# Reading a Helical, Charged Surface: Substitutions in a Nanobody Against a Ribosomal Subunit Interface Protein

The target is a ribosomal subunit interface protein from Staphylothermus, possibly one domain of it: MRKTRIKTLNLNLEEIKLEDLANIIEYVEEHVREYLEQVLPPKSEYDIIVKITHEGDKITLFLDIGVKAGYIDIMNYNKILGDAINEARRIFERELRKYKQVEKVSTQ

The binder is a nanobody, and its starting sequence is: QVQLQESGGGLVQPGGSLRLSCAASGSVDDIFYMGWYRQPPGKQREWVATIFDAGNTNYADSVKGRFAISRDNAKNTVYLQMNDLKPEDTAVYYCNAKEYRSESWGQGTQVTVSS

The predicted pose of the binder on its target:
């Protein structure tokens, strides 16, 4: 069972560096991993792919999570993945809010 | 670095209720999730409940249906409502906050369930 989320934010964060983006990727990945460890059965197999791109005034999160399905209810896995993605998105947006936005141009 | 302060422990009769509080301070914006653990006399610390950033909750089987974890974001405080308490719930209860590759613990609050 896999879920993919692409989230693009219109943010002008000219102070953000590539090192900062790499740190955010690691924060998001660890949060997703910790969430899955809490809610999945012991020794569950899963994988997490996190990518963040910054192009101009847009920052995009790509998040892809897979869990190896067992005989357990597939609907339960779908909800778990959706919840994990939502947790990841919240951390992503919270980490970005720590950076100062450029006051030079108002967003529309 | 996050500092955690528990309160609300005490002596209660079987079937009674208590509400624990955990106030977080310091770098609270770095918290991934918070939860409660407990250490019964002579036993290892065991997980009780977790509340995630979005508000989802998870519980140990032994407390499911009797305990409820909640959060007040304005106060940076997490609560554990403990109902229908049993002698086996007797333990030191610890608040926990998970951050990136680290975690913080409170000092603990004693809960004693005895007639």
């Amino acid at each position: 069972m896999r879920k993919t989320r692409i989230k693009t934010l219109n943010l002008n964060l000219e102070e953000i560096k590539l090192e900062d983006l790499a740190n955010i990727i690691e924060y998001v990945e660890e949060h997703v991993r910790e969430y899955l460890e809490q809610v999945l059965p012991p020794k569950s197999e899963y994988d997490i792919i996190v990518k963040i791109t910054h192009e101009g005034d847009k920052i995009t999160l790509f998040l892809d999570i897979g869990v190896k399905a067992g005989y357990i209810d597939i609907m339960n896995y779908n909800k778990i993945l959706g919840d994990a993605i939502n947790e990841a998105r919240r951390i992503f947006e919270r980490e970005l809010r720590k950076y100062k936005q450029v006051e030079k141009v108002s967003t529309q | 670095q996050v500092q955690l302060q528990e309160s609300g422990g005490g002596l209660v009769q079987p079937g009674g209720s208590l509400r624990l509080s955990c106030a977080a301070s310091g770098s609270v914006d770095d918290i991934f999730y918070m939860g409660w653990y407990r250490q019964p006399p002579g036993k290892q610390r065991e997980w009780v409940a977790t509340i995630f950033d979005a508000g989802n909750t998870n519980y140990a089987d032994s407390v499911k249906g009797r305990f409820a974890i909640s959060r007040d974001n304005a106060k940076n405080t997490v609560y554990l409502q403990m109902n229908d308490l049993k002698p086996e719930d007797t333990a030191v209860y610890y608040c926990n906050a998970k951050e990136y590759r680290s975690e913080s613990w409170g000092q603990g609050t004693q809960v004693t369930v005895s007639s």

Both the structures and the verdicts on binding here are computed, the verdicts coming from how well the predicted interfaces score, and nothing has been measured. Residues are numbered sequentially along each chain, not by an antibody scheme.

The nanobody sits on two helical stretches of the target. One runs from Glu26 to Val39 and the other from Asp83 to Lys98. The surface is rich in charge: Glu26, Glu30, Glu34, Asp83, Glu87 and Glu95 are acidic, while Arg90, Arg94 and Lys98 are basic. Tyr27, Tyr35 and Val39 offer less polar patches between them.

In the starting model, all three binder loops take part. CDR1 lies near Arg94 and the middle of the first helix, CDR2 spans Tyr35, Gln38, Glu87 and Arg90, and CDR3 reaches Glu26, Tyr27, Glu30 and Glu34. Each trial below changes the parent sequence, meaning the best design so far.

## Y100L

Binder Tyr100, in CDR3, hydrogen-bonds to target Glu26 and packs against Glu26, Tyr27 and Glu30. What happens if it becomes leucine?

Predicted affinity falls sharply, and the parent sequence is unchanged. The model no longer settles on a trustworthy placement, so there are no new contacts to read. Leucine is greasy but has neither an aromatic ring nor a hydroxyl, and losing both probably hurts beside a tyrosine and two glutamates.

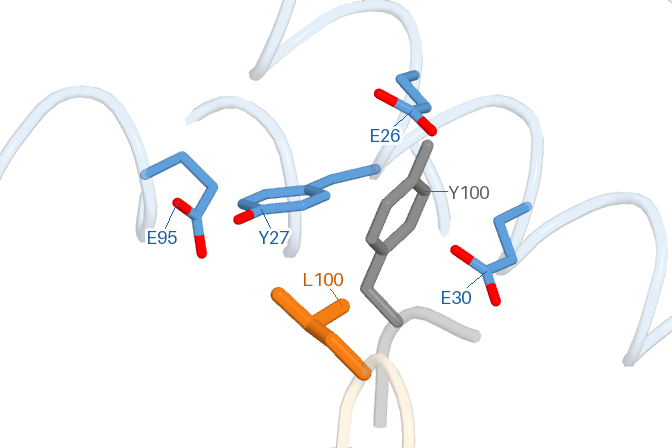
Close-up of Y100L, with the old side chain in gray, the new one in orange and target residues Glu26, Tyr27, Glu30 and Glu95 in blue. Dashes in these pictures mark polar contacts in a single prediction; some don't hold up in repeat predictions, and the text doesn't count them.

## F52D

Phe52 of the binder, in CDR2, packs against target Tyr35, Gln38 and Val39. Can an aspartate stand in its place?

Predicted affinity drops steeply, and the parent sequence stays as it was. No reliable pose emerges for the variant. The likely reason is that a small, charged side chain cannot replace the broad apolar surface of phenylalanine against Tyr35 and Val39.

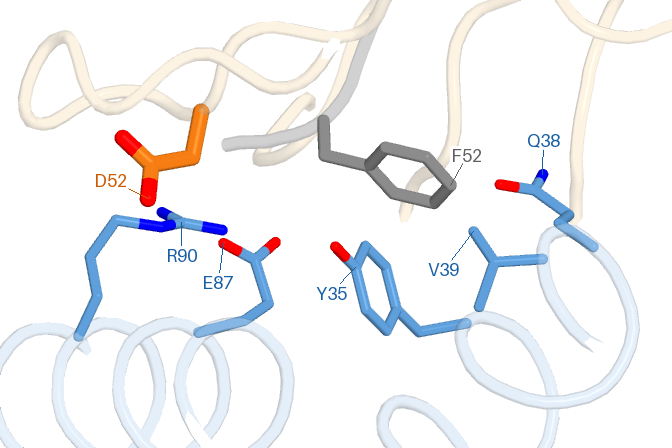
Close-up of F52D, with target residues Tyr35, Gln38, Val39, Glu87 and Arg90.

## D29N/F32A

Two CDR1 residues change together. Asp29 makes a hydrogen bond to target Arg94 through its backbone, and Phe32 packs against Tyr27, Glu30 and His31. How does the design fare with asparagine and alanine there?

It fares much worse: predicted affinity falls sharply, and neither substitution is carried forward. The predicted complex is too uncertain to yield contacts. Alanine offers far less surface than phenylalanine, which may matter, but the pair was tried together and the blame cannot be divided here.

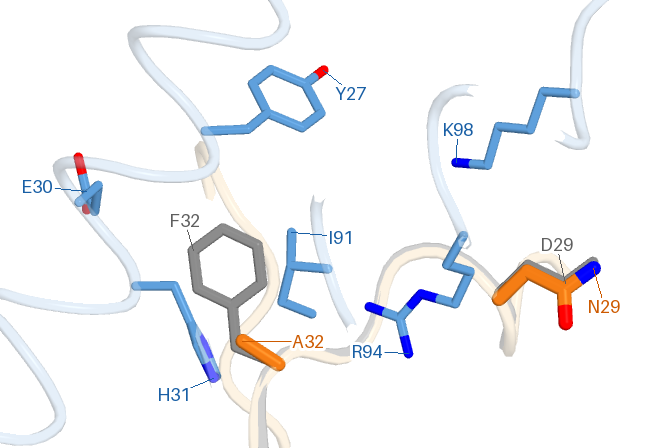
Close-up of D29N/F32A laid onto the earlier design's pose, with target residues Tyr27, Glu30, His31, Ile91, Arg94 and Lys98.

## N56W

Binder Asn56, in CDR2, hydrogen-bonds to target Tyr35 and Asp83. Would a tryptophan, large and aromatic, serve better at this spot?

The prediction says no. Predicted affinity falls by a large margin, and the parent sequence keeps Asn56. The variant has no dependable binding pose. Tryptophan is much bulkier than asparagine, so a lack of room is a plausible cause.

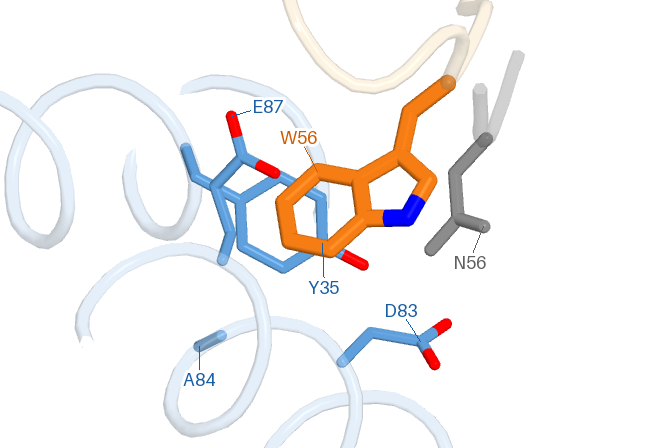
Close-up of N56W, with target residues Tyr35, Asp83, Ala84 and Glu87.

## A54L

Ala54, also in CDR2, touches the target through a backbone hydrogen bond to Glu87. What does a larger apolar side chain, leucine, do here?

Predicted affinity falls, plainly though not as severely as in the trials above. The parent sequence stands. Again the model gives no placement worth interpreting. Leucine's extra bulk may be unwelcome where the binder's backbone approaches a charged glutamate.

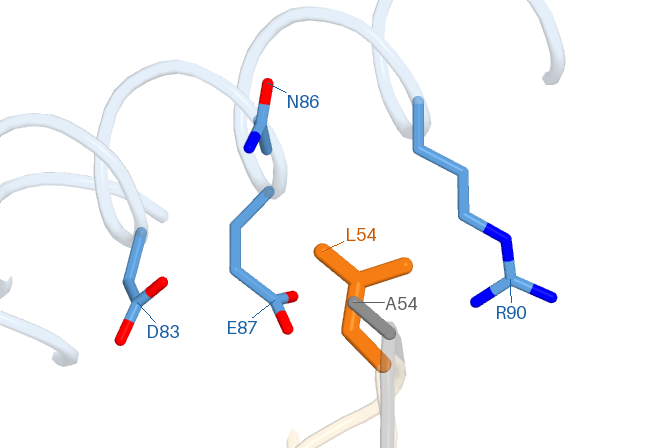
Close-up of A54L, with target residues Asp83, Asn86, Glu87 and Arg90.

## T50Y

Thr50, at the start of CDR2, both hydrogen-bonds to and packs against target Gln38. Tyrosine also carries a hydroxyl, but on a much larger side chain. Is the exchange tolerated?

It is not: predicted affinity falls sharply, and Thr50 remains in the parent sequence. The modelled complex loses its definition, leaving no contacts to compare. Since both residues can hydrogen-bond, size is the likelier problem.

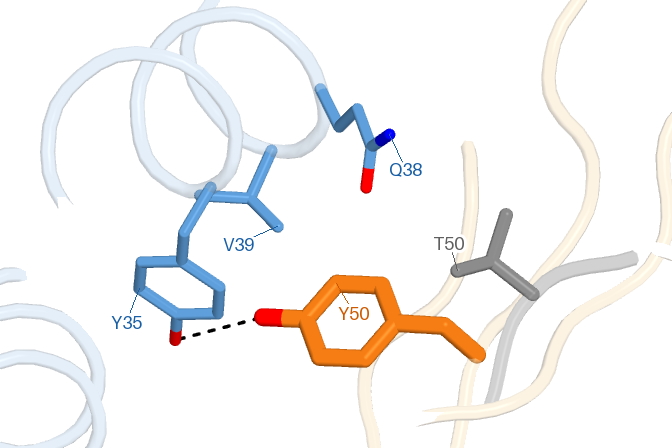
Close-up of T50Y, with target residues Tyr35, Gln38 and Val39.

## D53F/N56S

Two CDR2 positions change at once. Asp53 forms salt bridges with target Arg90 and Arg94 and backbone hydrogen bonds to Glu87 and Arg90, but its negative charge also lies close to that of Glu87. Asn56 hydrogen-bonds to Tyr35 and Asp83. What follows when they become phenylalanine and serine?

Predicted affinity rises, and both substitutions enter the parent sequence. Phe53 keeps the backbone bond to Glu87 and packs against Arg90, Ile91 and Arg94. Ser56 now hydrogen-bonds to Glu87 through both backbone and side chain, and neighboring Ala54 gains packing on Glu87 and Arg90. Trading a charge near Glu87 for apolar surface may help more than the lost salt bridges cost, though the pair's shares cannot be separated.

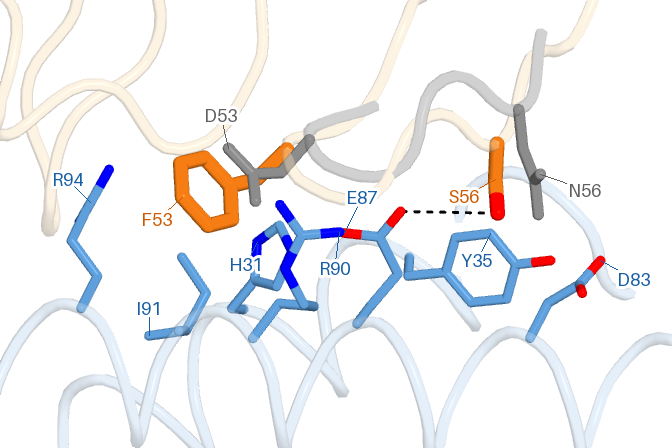
Close-up of D53F/N56S, with target residues His31, Tyr35, Asp83, Glu87, Arg90, Ile91 and Arg94.

## D29E

With Phe53 and Ser56 in place, Asp29 in CDR1 still makes its backbone hydrogen bond to target Arg94. Does lengthening this acid to glutamate change anything?

Hardly: predicted affinity stays about level, and the parent sequence keeps Asp29. Glu29 makes the same backbone bond to Arg94. Because the contact comes from the backbone and the charge is unchanged, a neutral result is unsurprising.

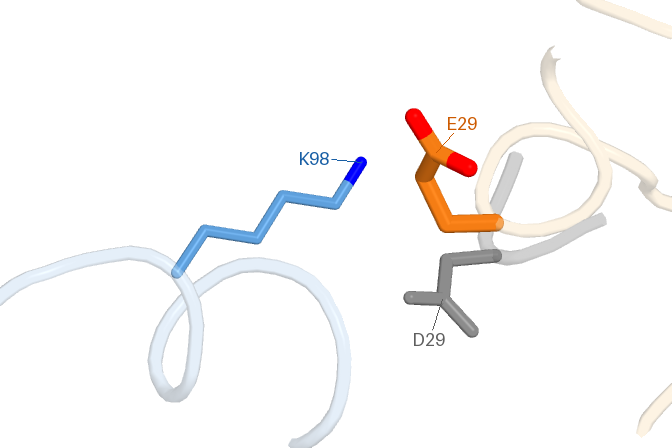
Close-up of D29E, with target residue Lys98.

## N58A

Asn58, near the end of CDR2, uses its side chain to hydrogen-bond to the backbone of target Gln38. Alanine cannot make that bond. Where does this leave the design?

Ahead of where it was. Predicted affinity rises, and Ala58 joins the parent sequence. The new residue only grazes Gln38 and Val39, so the listed contacts do not explain the gain. One possibility is that the polar asparagine paid more to shed water than its single bond returned.

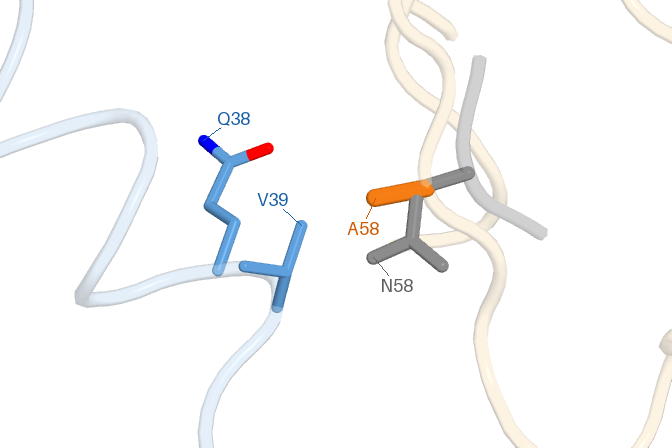
Close-up of N58A, with target residues Gln38 and Val39.

## F53W/A54L

In the current parent sequence, Phe53 packs against target Arg90, Ile91 and Arg94 and makes a backbone hydrogen bond to Glu87. Ala54 packs against Asn86, Glu87 and Arg90 and makes its own backbone bond to Glu87. Can these CDR2 neighbors both grow, to tryptophan and leucine?

Predicted affinity falls steeply, and the parent sequence keeps both residues. No credible pose remains. The added bulk is a reasonable suspect. A54L also lowered the prediction when tried alone in the starting design, but W53 is not isolated, so its own effect stays open.

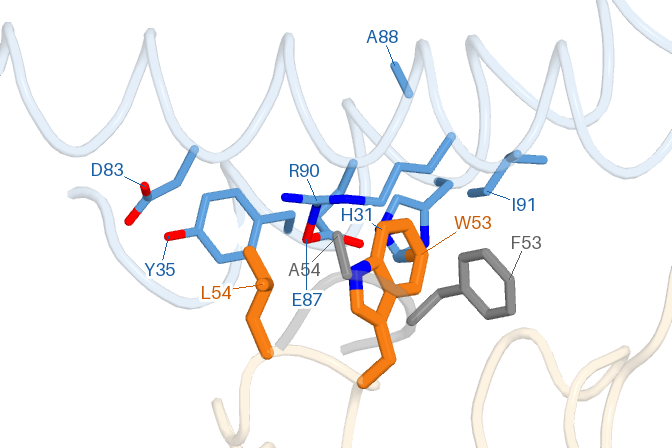
Close-up of F53W/A54L, with target residues His31, Tyr35, Asp83, Glu87, Ala88, Arg90 and Ile91.

## F53V

The same Phe53, with its packing on target Arg90, Ile91 and Arg94, now becomes valine, which is smaller and not aromatic. How much does the ring matter?

Little, by this prediction: predicted affinity is essentially unchanged, and phenylalanine stays in the parent sequence. Val53 packs against His31, Arg90 and Ile91 and keeps the backbone bond to Glu87. Apolar character, rather than aromaticity, seems to be what this position uses.

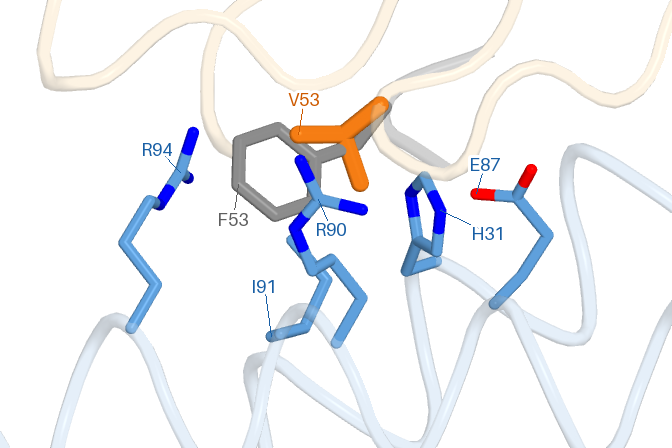
Close-up of F53V, with target residues His31, Glu87, Arg90, Ile91 and Arg94.

## F52E/F53K

Both CDR2 phenylalanines are replaced here. Phe52 packs against target His31, Glu34, Tyr35, Gln38 and Glu87, while Phe53 covers Arg90, Ile91 and Arg94 and bonds to Glu87 through its backbone. Could a glutamate and a lysine do the work with charge instead?

Predicted affinity falls sharply, and the parent sequence is untouched. The model cannot place the variant with confidence. Glutamate brings a negative charge near Glu34 and Glu87, and lysine a positive one near Arg90 and Arg94, so repulsion may contribute. The trial does not show which change does more harm.

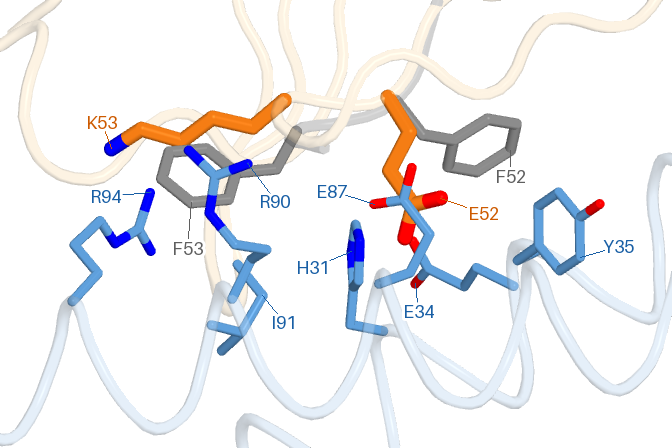
Close-up of F52E/F53K laid onto the earlier design's pose, with target residues His31, Glu34, Tyr35, Glu87, Arg90, Ile91 and Arg94.

## S56P/Y100F

This pair spans two loops. Ser56 in CDR2 packs against target Tyr35 and Glu87 and hydrogen-bonds to Glu87 through backbone and side chain. Tyr100 in CDR3 hydrogen-bonds to Glu26 and packs against Glu26, Tyr27 and Glu30. What becomes of the interface with proline and phenylalanine?

Predicted affinity falls, and the parent sequence keeps Ser56 and Tyr100. This time the contacts can be read. Pro56 packs only against Asp83, and its bonds to Glu87 are gone. Phe100 keeps the packing but not the bond to Glu26. Elsewhere, binder Trp47 no longer packs on Gln38, Phe52 leaves His31, and Gly55 drops its backbone bond to Glu87. Lost hydrogen bonding at both sites fits the decline, but neither substitution can be singled out.

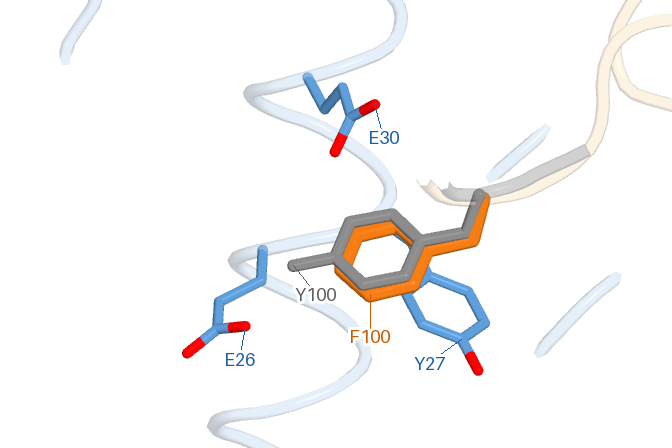
Close-up of Y100F, with target residues Glu26, Tyr27 and Glu30.

## F52T

Phe52 still packs against target His31, Glu34, Tyr35, Gln38 and Glu87. Threonine is uncharged, so it tests this position without adding a charge. Does that suffice?

No: predicted affinity falls by a large margin, and Phe52 stays in the parent sequence. Once more there is no trustworthy pose. Threonine's small, partly polar side chain probably covers too little of the surface that phenylalanine fills.

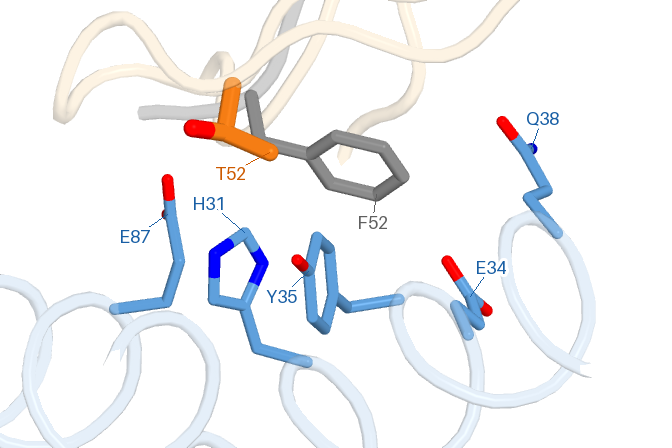
Close-up of F52T laid onto the earlier design's pose, with target residues His31, Glu34, Tyr35, Gln38 and Glu87.

## Y33H

Tyr33, in CDR1, hydrogen-bonds to target Glu34 and packs against it. What does histidine, smaller and sometimes positively charged, do in its place?

Predicted affinity rises sharply, and His33 enters the parent sequence. It keeps the hydrogen bond to Glu34 but not the packing. In CDR3, binder Lys98 and Arg101 both gain salt bridges with target Glu30. Histidine's smaller size and possible positive charge may suit this acidic patch, though the contacts do not fully account for so large a gain.

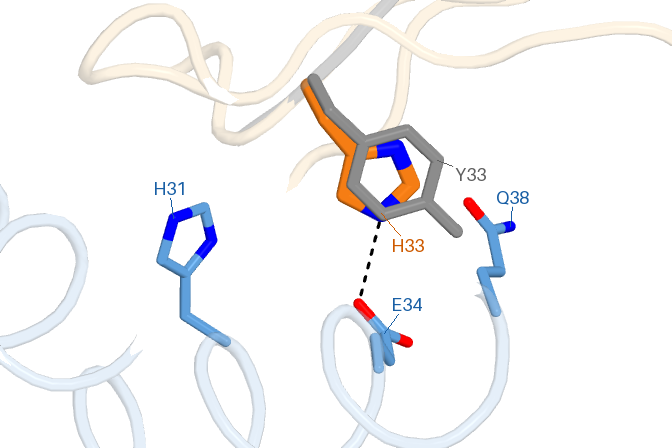
Close-up of Y33H, with target residues His31, Glu34 and Gln38.

## D29T

Asp29 in CDR1 keeps its backbone hydrogen bond to target Arg94. Threonine removes the negative charge altogether. Is that charge needed?

Apparently not, since predicted affinity stays about where it was. The parent sequence retains Asp29. Thr29 makes the same backbone bond, although binder Arg101 loses its salt bridge with Glu30. The side chain at position 29 seems to matter little as long as the backbone contact survives.

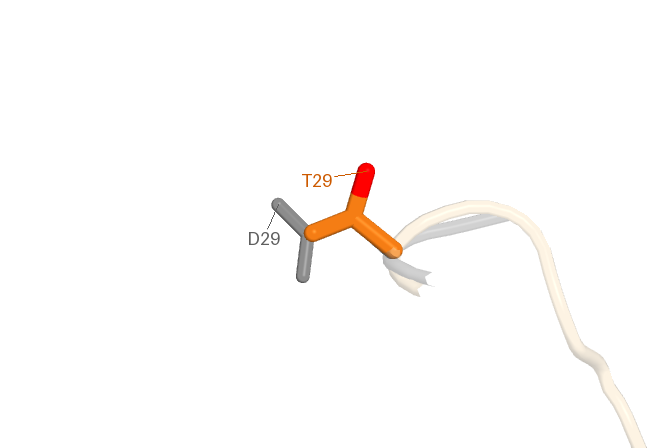
Close-up of D29T, where no target residue is close enough to be drawn.

## S56R

Ser56 packs against target Tyr35 and Glu87 and hydrogen-bonds to Glu87 through backbone and side chain. Arginine is long and positively charged, and acidic Asp83 and Glu87 are nearby. Does the opposite charge pay off?

Predicted affinity falls sharply, and Ser56 remains. The variant yields no pose firm enough to interpret. Attraction to the acids evidently does not rescue it in the model, and arginine's size is the likelier obstacle.

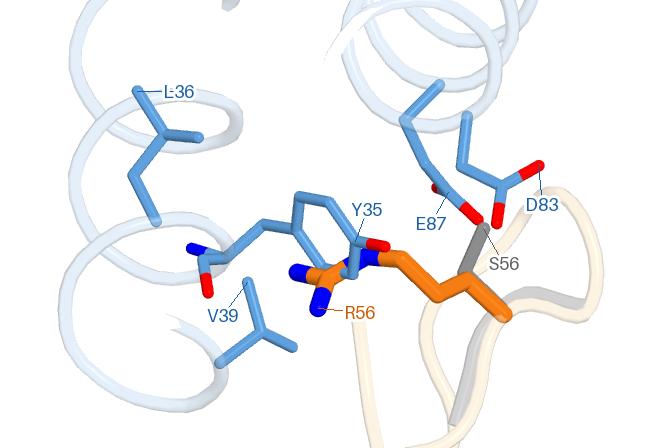
Close-up of S56R laid onto the earlier design's pose, with target residues Tyr35, Leu36, Val39, Asp83 and Glu87.

## The design that emerges

The best design carries Y33H/D53F/N56S/N58A relative to the start, and its predicted affinity is far higher: QVQLQESGGGLVQPGGSLRLSCAASGSVDDIFHMGWYRQPPGKQREWVATIFFAGSTAYADSVKGRFAISRDNAKNTVYLQMNDLKPEDTAVYYCNAKEYRSESWGQGTQVTVSS

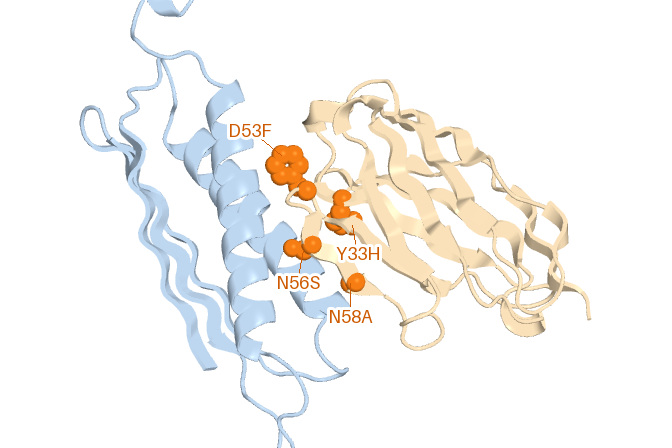
The whole final complex, with the target in pale blue, the binder in pale orange and the side chains that differ from the start as orange spheres.

## What this target wants from a binder

The predictions favor an apolar core in CDR2, framed by polar and charged contacts. Position 52 wants a phenylalanine: aspartate and threonine each fail alone, and glutamate fails alongside a second change. Position 53 accepts apolar side chains, with phenylalanine and valine about equal. Lysine and tryptophan appear there only in failed pairs, so they are doubtful rather than excluded.

Around that core, small residues are favored. Threonine at 50, alanine at 54 and serine at 56 all sit where larger replacements lower the prediction. Serine's hydrogen bonds to Glu87 are worth keeping, and neither bulk nor a positive charge makes up for them. At 58, alanine outperforms asparagine despite making fewer specific contacts.

In CDR3, Tyr100 pairs an aromatic ring with a hydrogen bond to Glu26. Leucine is a poor substitute, while phenylalanine is untested on its own. Lys98 and Arg101 place positive charge near Glu30 and Glu34, which is sensible chemistry, though the Arg101 salt bridge can vanish without a clear cost.

In CDR1, histidine at 33 is strongly favored over tyrosine beside Glu34. Position 29 is permissive, because its contact comes from the backbone. That tolerance hints that Phe32 mattered more when both changed, but alanine at 32 was never tried alone. Above all, the predictions advise against putting charge in place of Phe52 or bulk into the tight parts of CDR2.